# An antibody Fv against a bacterial biotin carrier

Look first at the lysine that sits between two methionines on a loop of our target, the biotin carboxyl carrier protein subunit of bacterial acetyl-CoA carboxylase. In this family, that lysine carries the biotin.

Here is the target: MPEEIKAHITGVVFEIAATPGARVAAGDPVIVLESMKMEIPVEAPRDGAVKEILVREGQTVQEGDVVALLE

And here is the starting Fv: VH: QVQLVQSGAEVKKPGSSVKVSCKASGGSLSRSTIIWVRQAPGQGLEWMGRIIPLLDMTNYAQKFQGRVTITADKSTTTAYMELSSLRSEDTAVYYCARLVFKGGASTIEDWGQGTLVTVSS VL: DIQMTQSPSTLSASVGDRVTITCRASQSVRDRLAWYQQKPGKAPKLLIYKASILESGVPSRFSGSGSGTEFTLTISSLQPDDFATYYCQQQRRLPFTFGQGTKLEIK

The two are predicted to dock like this:
Amino acid sequence: MPEEIKAHITGVVFEIAATPGARVAAGDPVIVLESMKMEIPVEAPRDGAVKEILVREGQTVQEGDVVALLE
Amino acid sequence: QVQLVQSGAEVKKPGSSVKVSCKASGGSLSRSTIIWVRQAPGQGLEWMGRIIPLLDMTNYAQKFQGRVTITADKSTTTAYMELSSLRSEDTAVYYCARLVFKGGASTIEDWGQGTLVTVSS
Amino acid sequence: DIQMTQSPSTLSASVGDRVTITCRASQSVRDRLAWYQQKPGKAPKLLIYKASILESGVPSRFSGSGSGTEFTLTISSLQPDDFATYYCQQQRRLPFTFGQGTKLEIK
């Protein structure tokens, strides 16, 4: 069952840290945002595999936007 | 323009803990990323961990996981690094520093003056 | 962890020399590489970030190049103030590791 990974703060996607198909552990960065001159990782909520990345580098996201799907 | 002022030098016995403070002035701690770096005498720089106080997010180097705790008190604009189960190998100057994201990178721009922690029996 | 290896560990040079220090990463760090200068008893000072961008106030004789796993710091005409220890640091993946340092000494 895919789980939605959401941006927890408004910002600009600075890096996609995990690719589709990659295995991640809870707490691993999936997307890294730039906000307020800080790097802020959007972390995997649990162990799993990245199903899909829904954003690209340079994209502005709002708090609550879905940025990735975790299997 | 942000100045980081650290607590003074400490002498500690093996097995004890040390808590080093890092007070930010001229800026808000809640919009800063604070890291801790140490340097043993005659040795290079070693990254220990990071806090993003706004989100209370911490990350530690694996070497220090379980022994280091990094915290921040936004009301006093102070970050803390506590290292437990001290050994003689932990003798070092401990720096706090502020990361700034600019030009597509996080770099260390503001350093505290350093705190010498000496661990001896 | 990403291991950062600098070479040489010590470099002897004369004022006016062109010097080059290298930094190698155990895996790609893209351009997320900074260079620092440290003098005895002082905190490090940022020279270059994002592999090649000169920090404000740093003399133009300093330059950086490279990407991926191989990086260089070049001082085009060495000045007396440049005798110090130099560190690279990667900032792509936590922990943001440093190279072991290169001590630049007067010949």
């Amino acid at each position: 069952m895919p789980e939605e990974i959401k941006a927890h703060i408004t910002g600009v996607v600075f890096e996609i840290a995990a690719t589709p198909g990659a295995r991640v552990a809870a707490g691993d960065p999936v997307i890294v945002l730039e906000s307020m001159k800080m790097e802020i990782p959007v972390e995997a909520p649990r162990d799993g595999a990245v199903k899909e990345i829904l954003v690209r580098e340079g994209q502005t996201v709002q708090e609550g936007d879905v940025v990735a799907l975790l299997e | 323009q942000v100045q980081l002022v650290q607590s003074g030098a400490e002498v500690k016995k093996p097995g004890s803990s040390v808590k080093v403070s890092c007070k930010a002035s001229g800026g808000s701690l809640s919009r800063s990323t604070i890291i801790w770096v140490r340097q043993a005498p005659g040795q290079g720089l070693e990254w220990m961990g990071r806090i993003i106080p706004l989100l209370d997010m911490t990350n530690y180097a694996q070497k220090f996981q379980g022994r280091v705790t990094i915290t921040a008190d936004k009301s006093t604009t102070t970050a803390y690094m506590e290292l437990s189960s001290l050994r003689s190998e932990d003798t070092a100057v401990y720096y706090c520093a502020r990361l700034v994201f600019k030009g597509g990178a996080s770099t260390i721009e503001d350093w505290g003056q350093g705190t010498l922690v000496t661990v001896s029996s | 962890d990403i291991q950062m290896t600098q070479s040489p560990s010590t470099l002897s040079a004369s004022v006016g020399d062109r010097v080059t220090i290298t930094c190698r990463a155990s895996q790609s760090v893209r351009d997320r590489l900074a260079w620092y200068q440290q003098k005895p008893g002082k905190a490090p000072k940022l020279l270059i970030y994002k592999a090649s961008i000169l920090e404000s106030g740093v003399p133009s004789r300093f330059s950086g190049s490279g990407s991926g796993t191989e990086f260089t710091l070049t001082i085009s005409s060495l000045q007396p103030d440049d005798f110090a220890t130099y560190y690279c640091q990667q900032q792509r993946r936590l922990p943001f590791t440093f190279g072991q340092g290169t001590k630049l000494e007067i010949k």

Every structure and outcome we discuss is computed, and none has been measured. Numbering is sequential along each chain. Antibody residues carry VH or VL, and all others are the target's.

Our lysine is Lys37. Initially, VH Phe101 forms a backbone hydrogen bond with it and lies against its side chain, Phe14, Glu34, Met38 and Glu39. VH Ser106 hydrogen-bonds to Glu39, CDR-H2 covers Ile40, Pro41 and Glu43, and VL arginines pair with Glu15 and Glu57.

## CDR-H2 and the edges of the site

We begin with VH p.Ile52Asn + VL p.Leu94Gly, which, according to the prediction, binds far worse than the starting design. VH Ile52 grazes Met38, Glu39 and Pro41, while VL Leu94 has no lasting contact. The mutant cannot be placed reliably. A polar amide beside a greasy surface could be responsible, as could a floppier CDR-L3.

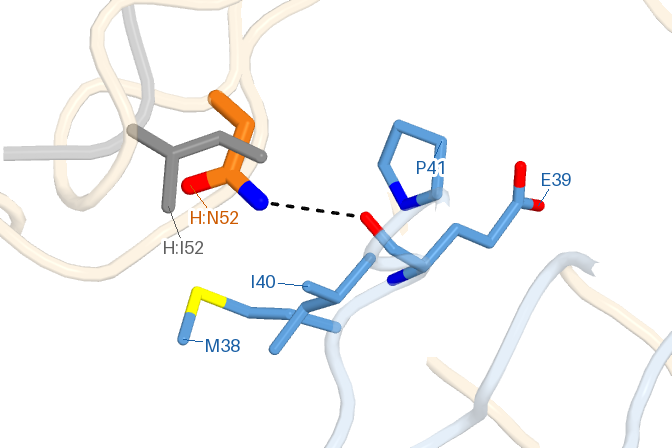
VH p.Ile52Asn near Met38, Glu39, Ile40 and Pro41, with the old side chain gray, the new one orange and target residues blue. The close-ups each come from a single predicted structure, whose polar contacts are dashed; the discussion ignores those that don't recur across predictions.

The VH p.Leu55Asp + VH p.Asn59Lys mutant, modelled with the target, is seemingly a far weaker binder. VH Leu55 rests on Ile40 and VH Asn59 brushes Glu43, but the mutant has no trustworthy pose. Putting a carboxylate against Ile40 is plausibly costly, though we cannot separate the replacements.

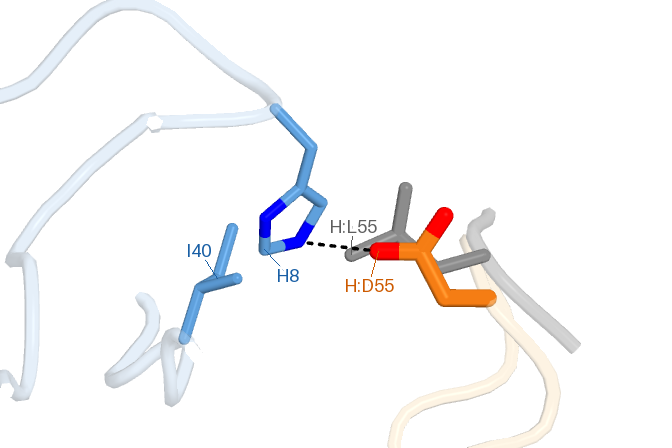
VH p.Leu55Asp with His8 and Ile40.

The model suggests that VH p.Ile52Tyr leaves affinity far lower than before. The light touch on Met38, Glu39 and Pro41 gives way to an uncertain placement. This replacement comes alone, so the position matters, perhaps because there is no room for a ring.

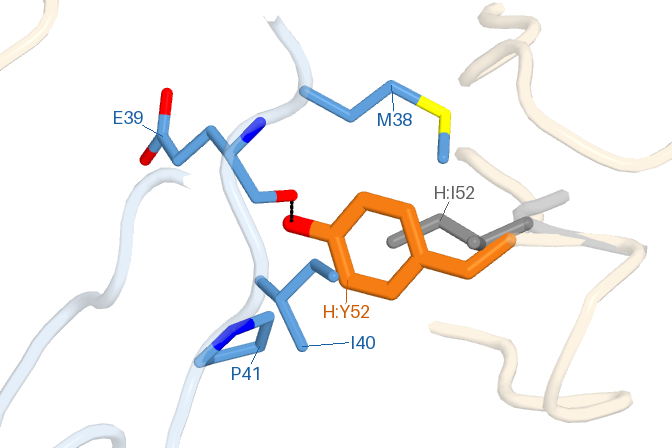
VH p.Ile52Tyr beside Met38, Glu39, Ile40 and Pro41.

VH p.Arg31Gly + VL p.Arg30Trp, compared with the starting design, is predicted to reduce affinity sharply. VH Arg31 lies along Met36, and VL Arg30 forms a salt bridge with Glu57. No convincing complex emerges for the mutant. Shedding positive charge may hurt against this acidic surface.

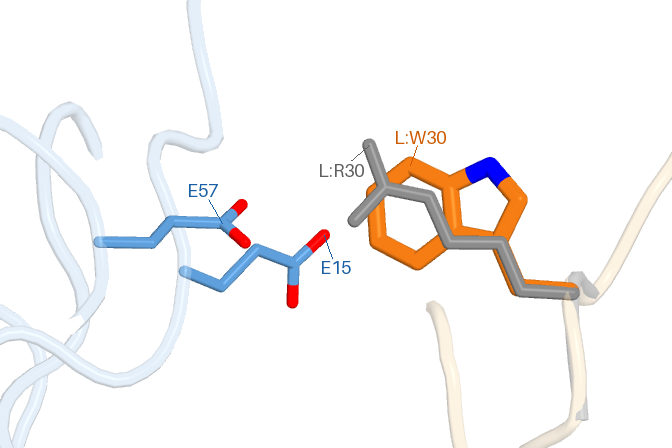
VL p.Arg30Trp, overlaid on the earlier pose, with Glu15 and Glu57.

Now take VH p.Asn59Met + VL p.Leu94Met. The predicted effect on the antibody's hold: tighter. VH position 59 gives up its faint contact with Glu43, and neither methionine touches the target consistently, so the contacts don't explain the gain. We carry both forward in the best design so far.

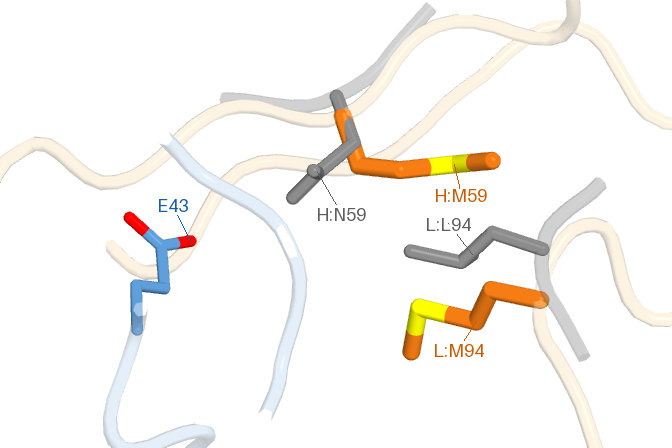
VH p.Asn59Met + VL p.Leu94Met, shown with Glu43.

## CDR-H3 and its neighbours around the lysine loop

According to the prediction, VH p.Phe101Leu + VL p.Arg92Lys binds better than the best design so far. VH Leu101 keeps the ring's partners and the backbone bond to Lys37, and VL Lys92 keeps the salt bridge to Glu15. Elsewhere, VH Leu55 reaches His8 and VL Arg32 pairs with Glu39. These conservative replacements may let the interface settle differently, and both stay.

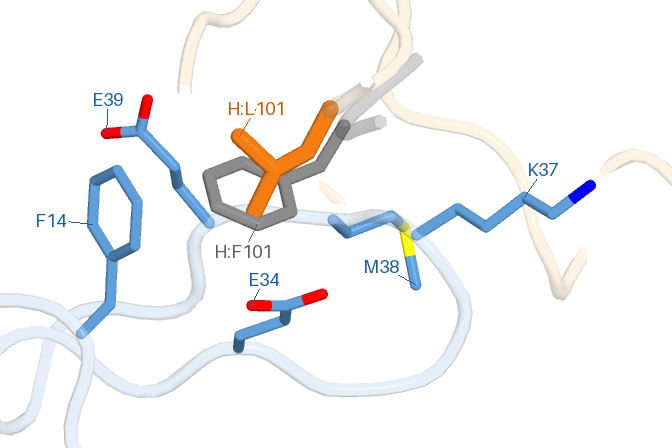
VH p.Phe101Leu among Phe14, Glu34, Lys37, Met38 and Glu39.

Modelled in complex, VH p.Arg31Gly + VH p.Ile52Pro appears to be a much weaker binder. VH Arg31 touches Met36, and VH Ile52 by now sits against Met38 and Ile40. The mutant finds no dependable position. Proline could distort CDR-H2, although the glycine may contribute too.

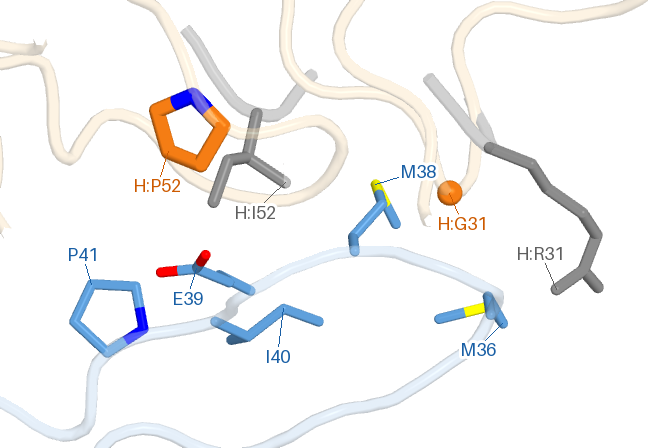
VH p.Arg31Gly + VH p.Ile52Pro, overlaid on the earlier pose, with Met36, Met38, Glu39, Ile40 and Pro41.

The model suggests that VH p.Ile52Asn + VH p.Leu101Phe leaves affinity far lower. With no credible pose, we cannot follow the contacts of VH position 52 with Met38 and Ile40, or of VH position 101 around Lys37. Phenylalanine sits well in earlier designs, so suspicion falls on the asparagine.

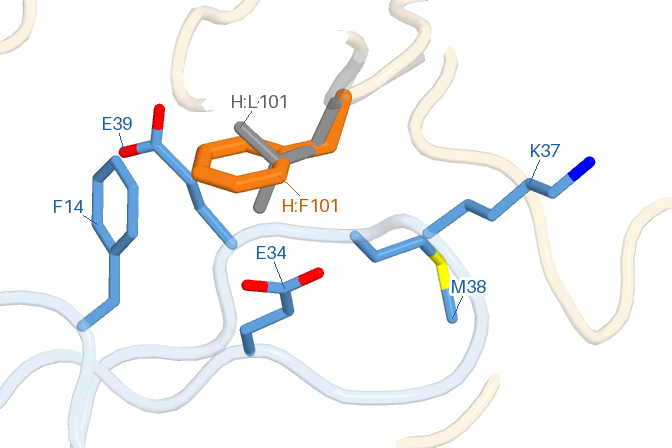
VH p.Leu101Phe, overlaid on the earlier pose, with Phe14, Glu34, Lys37, Met38 and Glu39.

VH p.Leu55Ile + VH p.Val100Asn is predicted to reduce affinity relative to the best design so far. VH Ile55 keeps His8 but loses Ile40, and VH Asn100 only skims Lys37, where valine made firm contact. VH Ile52 also leaves Met38, and the bridge from VL Arg32 to Glu39 disappears. Thinner hydrophobic packing is a likely cause.

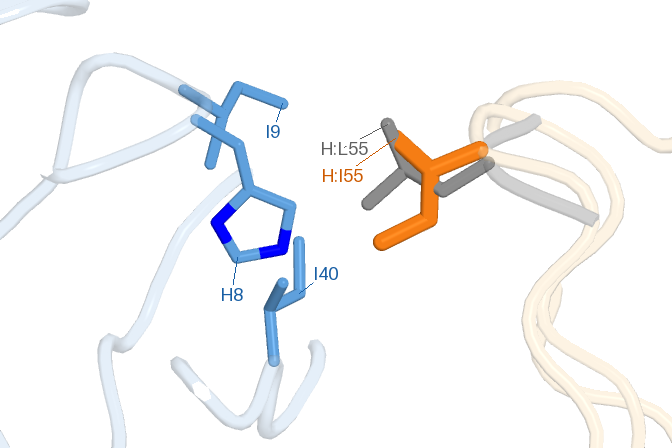
VH p.Leu55Ile with His8, Ile9 and Ile40.

Our next replacement is VH p.Arg31Thr. The expected hold is neither tighter nor looser. Arginine's contact with Met36 shrinks to a glancing touch on Met36 and Met38, suggesting that neither its length nor its charge is essential. The best design so far keeps arginine.

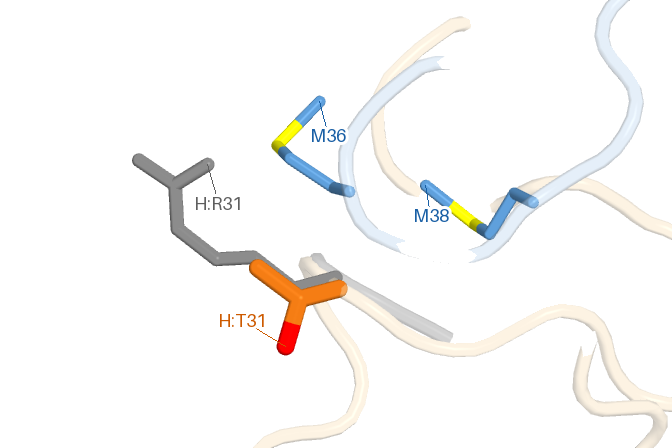
VH p.Arg31Thr near Met36 and Met38.

## CDR-L3, CDR-H3 and the central strands

According to the prediction, VL p.Pro95Thr binds better than the best design so far. Neither side chain holds a contact with the target, but the surroundings shift. VH Ile52 gains Pro41, VH Met59 gains Pro29, and VL Arg30 regains its bridge to Glu57. Meanwhile VH Leu55 releases His8, and VH Val100 and VH Leu101 stop packing against Lys37. Removing proline's constraint may reshape CDR-L3 and reseat the Fv. We keep the threonine.

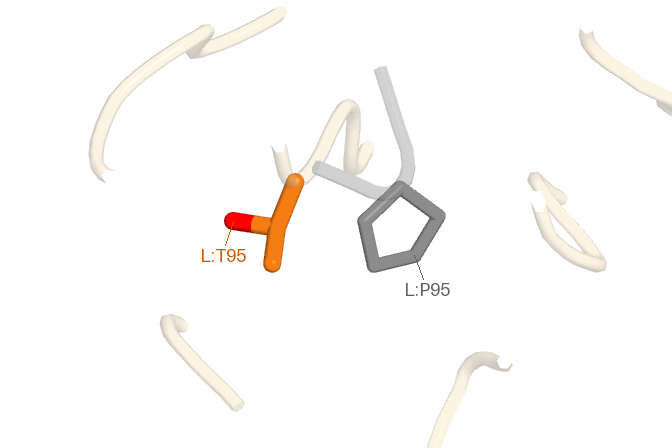
VL p.Pro95Thr, with no target residue near enough to draw.

In the modelled complex, VH p.Leu55Ile + VH p.Leu101Phe looks like a weaker binder. VH Ile55 still meets Ile40, and VH Phe101 adds packing against Lys37. However, VH Ile52 loses Pro41, and VL Met94 loses a contact it has acquired with Ile40. Both mutants with VH Ile55 fall back, hinting that branching near the backbone fits poorly, though it is never tested alone.

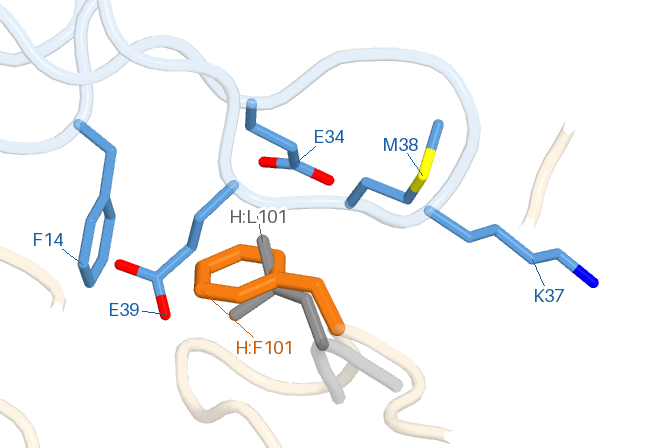
VH p.Leu101Phe surrounded by Phe14, Glu34, Lys37, Met38 and Glu39.

The model suggests that VH p.Leu101Phe + VL p.Lys92Arg leaves affinity about where it was. VH Phe101 keeps leucine's packing partners but lacks the backbone bond to Lys37. VL Arg92 adds a salt bridge to Glu15, which the lysine now merely lies against, and hydrogen-bonds to the Ile16 backbone. VL Arg93 bonds to the Ala17 backbone. Gains and losses may cancel, and we retain leucine and lysine.

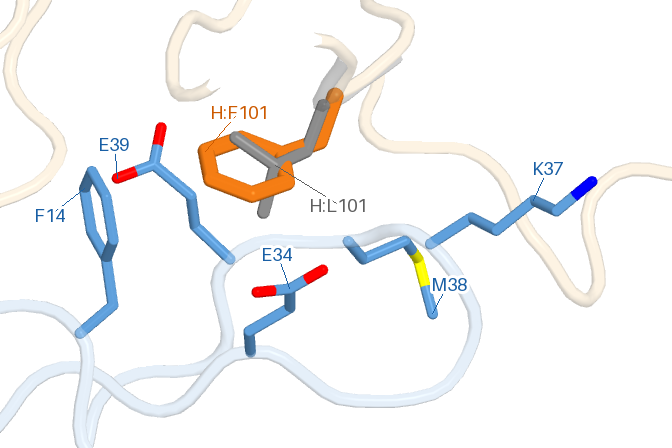
VH p.Leu101Phe alongside Phe14, Glu34, Lys37, Met38 and Glu39.

VH p.Ser106Lys, compared with the best design so far, is predicted to reduce affinity greatly. Serine's hydrogen bond to Glu39 becomes a salt bridge, and VH Leu101 regains packing with Lys37. But VH Ile52 loses Met38, VL Arg93 loses Ala17, and VL Met94 loses Ile40. The long side chain probably props the surfaces apart despite its complementary charge.

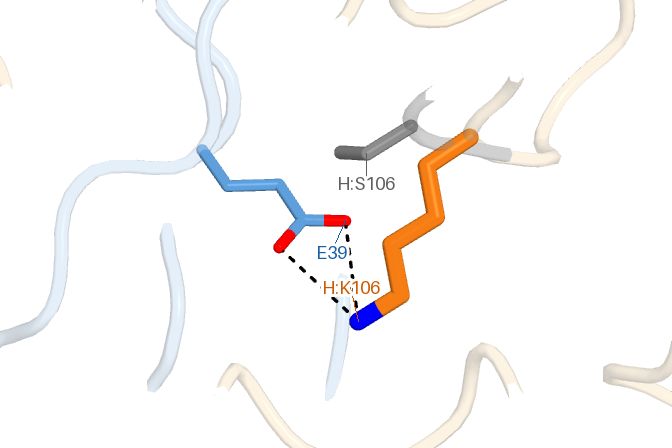
VH p.Ser106Lys with Glu39.

Consider VH p.Ile52Val + VH p.Leu101Gln. The computed effect on the hold: looser. VH Val52 only grazes Glu39 and Pro41, where isoleucine nestles against Met38 and Pro41. VH Gln101 touches just Lys37, without the backbone bond or the packing against Phe14, Glu34, Met38 and Glu39. Both replacements plausibly sacrifice nonpolar contact, and we keep neither.

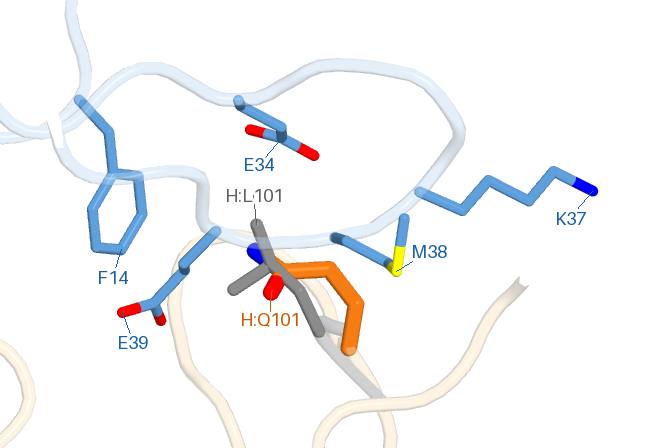
VH p.Leu101Gln with Phe14, Glu34, Lys37, Met38 and Glu39.

## What this surface asks of a binder

The best design overall carries VH p.Asn59Met + VH p.Phe101Leu + VL p.Arg92Lys + VL p.Leu94Met + VL p.Pro95Thr. It has a confidently modelled interface and is predicted to bind far better than the start.

Its sequence is: VH: QVQLVQSGAEVKKPGSSVKVSCKASGGSLSRSTIIWVRQAPGQGLEWMGRIIPLLDMTMYAQKFQGRVTITADKSTTTAYMELSSLRSEDTAVYYCARLVLKGGASTIEDWGQGTLVTVSS VL: DIQMTQSPSTLSASVGDRVTITCRASQSVRDRLAWYQQKPGKAPKLLIYKASILESGVPSRFSGSGSGTEFTLTISSLQPDDFATYYCQQQKRMTFTFGQGTKLEIK

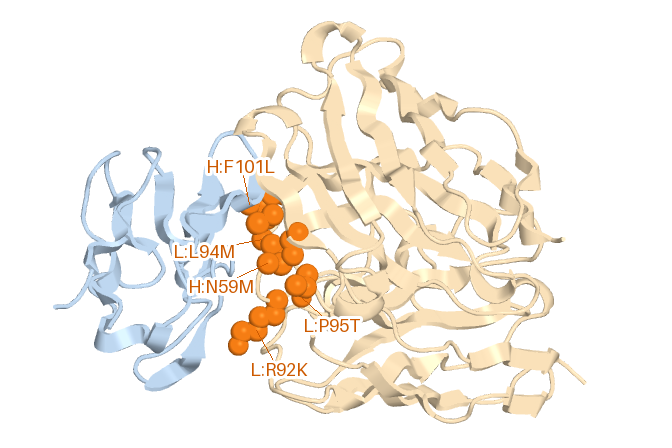
The final complex, with the target pale blue, the Fv pale orange and side chains that differ from the start as orange spheres.

The predictions favor a hydrophobic centre. VH position 101 takes leucine or phenylalanine against Phe14, Glu34, Met38 and Glu39, with its backbone beside Lys37. VH position 52 prefers isoleucine over Met38 and Pro41, and VH position 55 leucine over Ile40. The methionines arrive together, with VL Met94 eventually covering Val32, Glu39, Ile40 and Pro41, and VH Met59 reaching Pro29. Behind them, threonine is favored over proline at VL position 95.

Around that centre, the models favor basic residues at VL positions 30, 32, 92 and 93, facing Glu57, Glu39 and Glu15, and a small serine at VH position 106 for Glu39. They argue against a ring at VH position 52 and lysine at VH position 106, and, less directly, against polar replacements in the hydrophobic centre. Here, an added salt bridge is not expected to repay lost packing.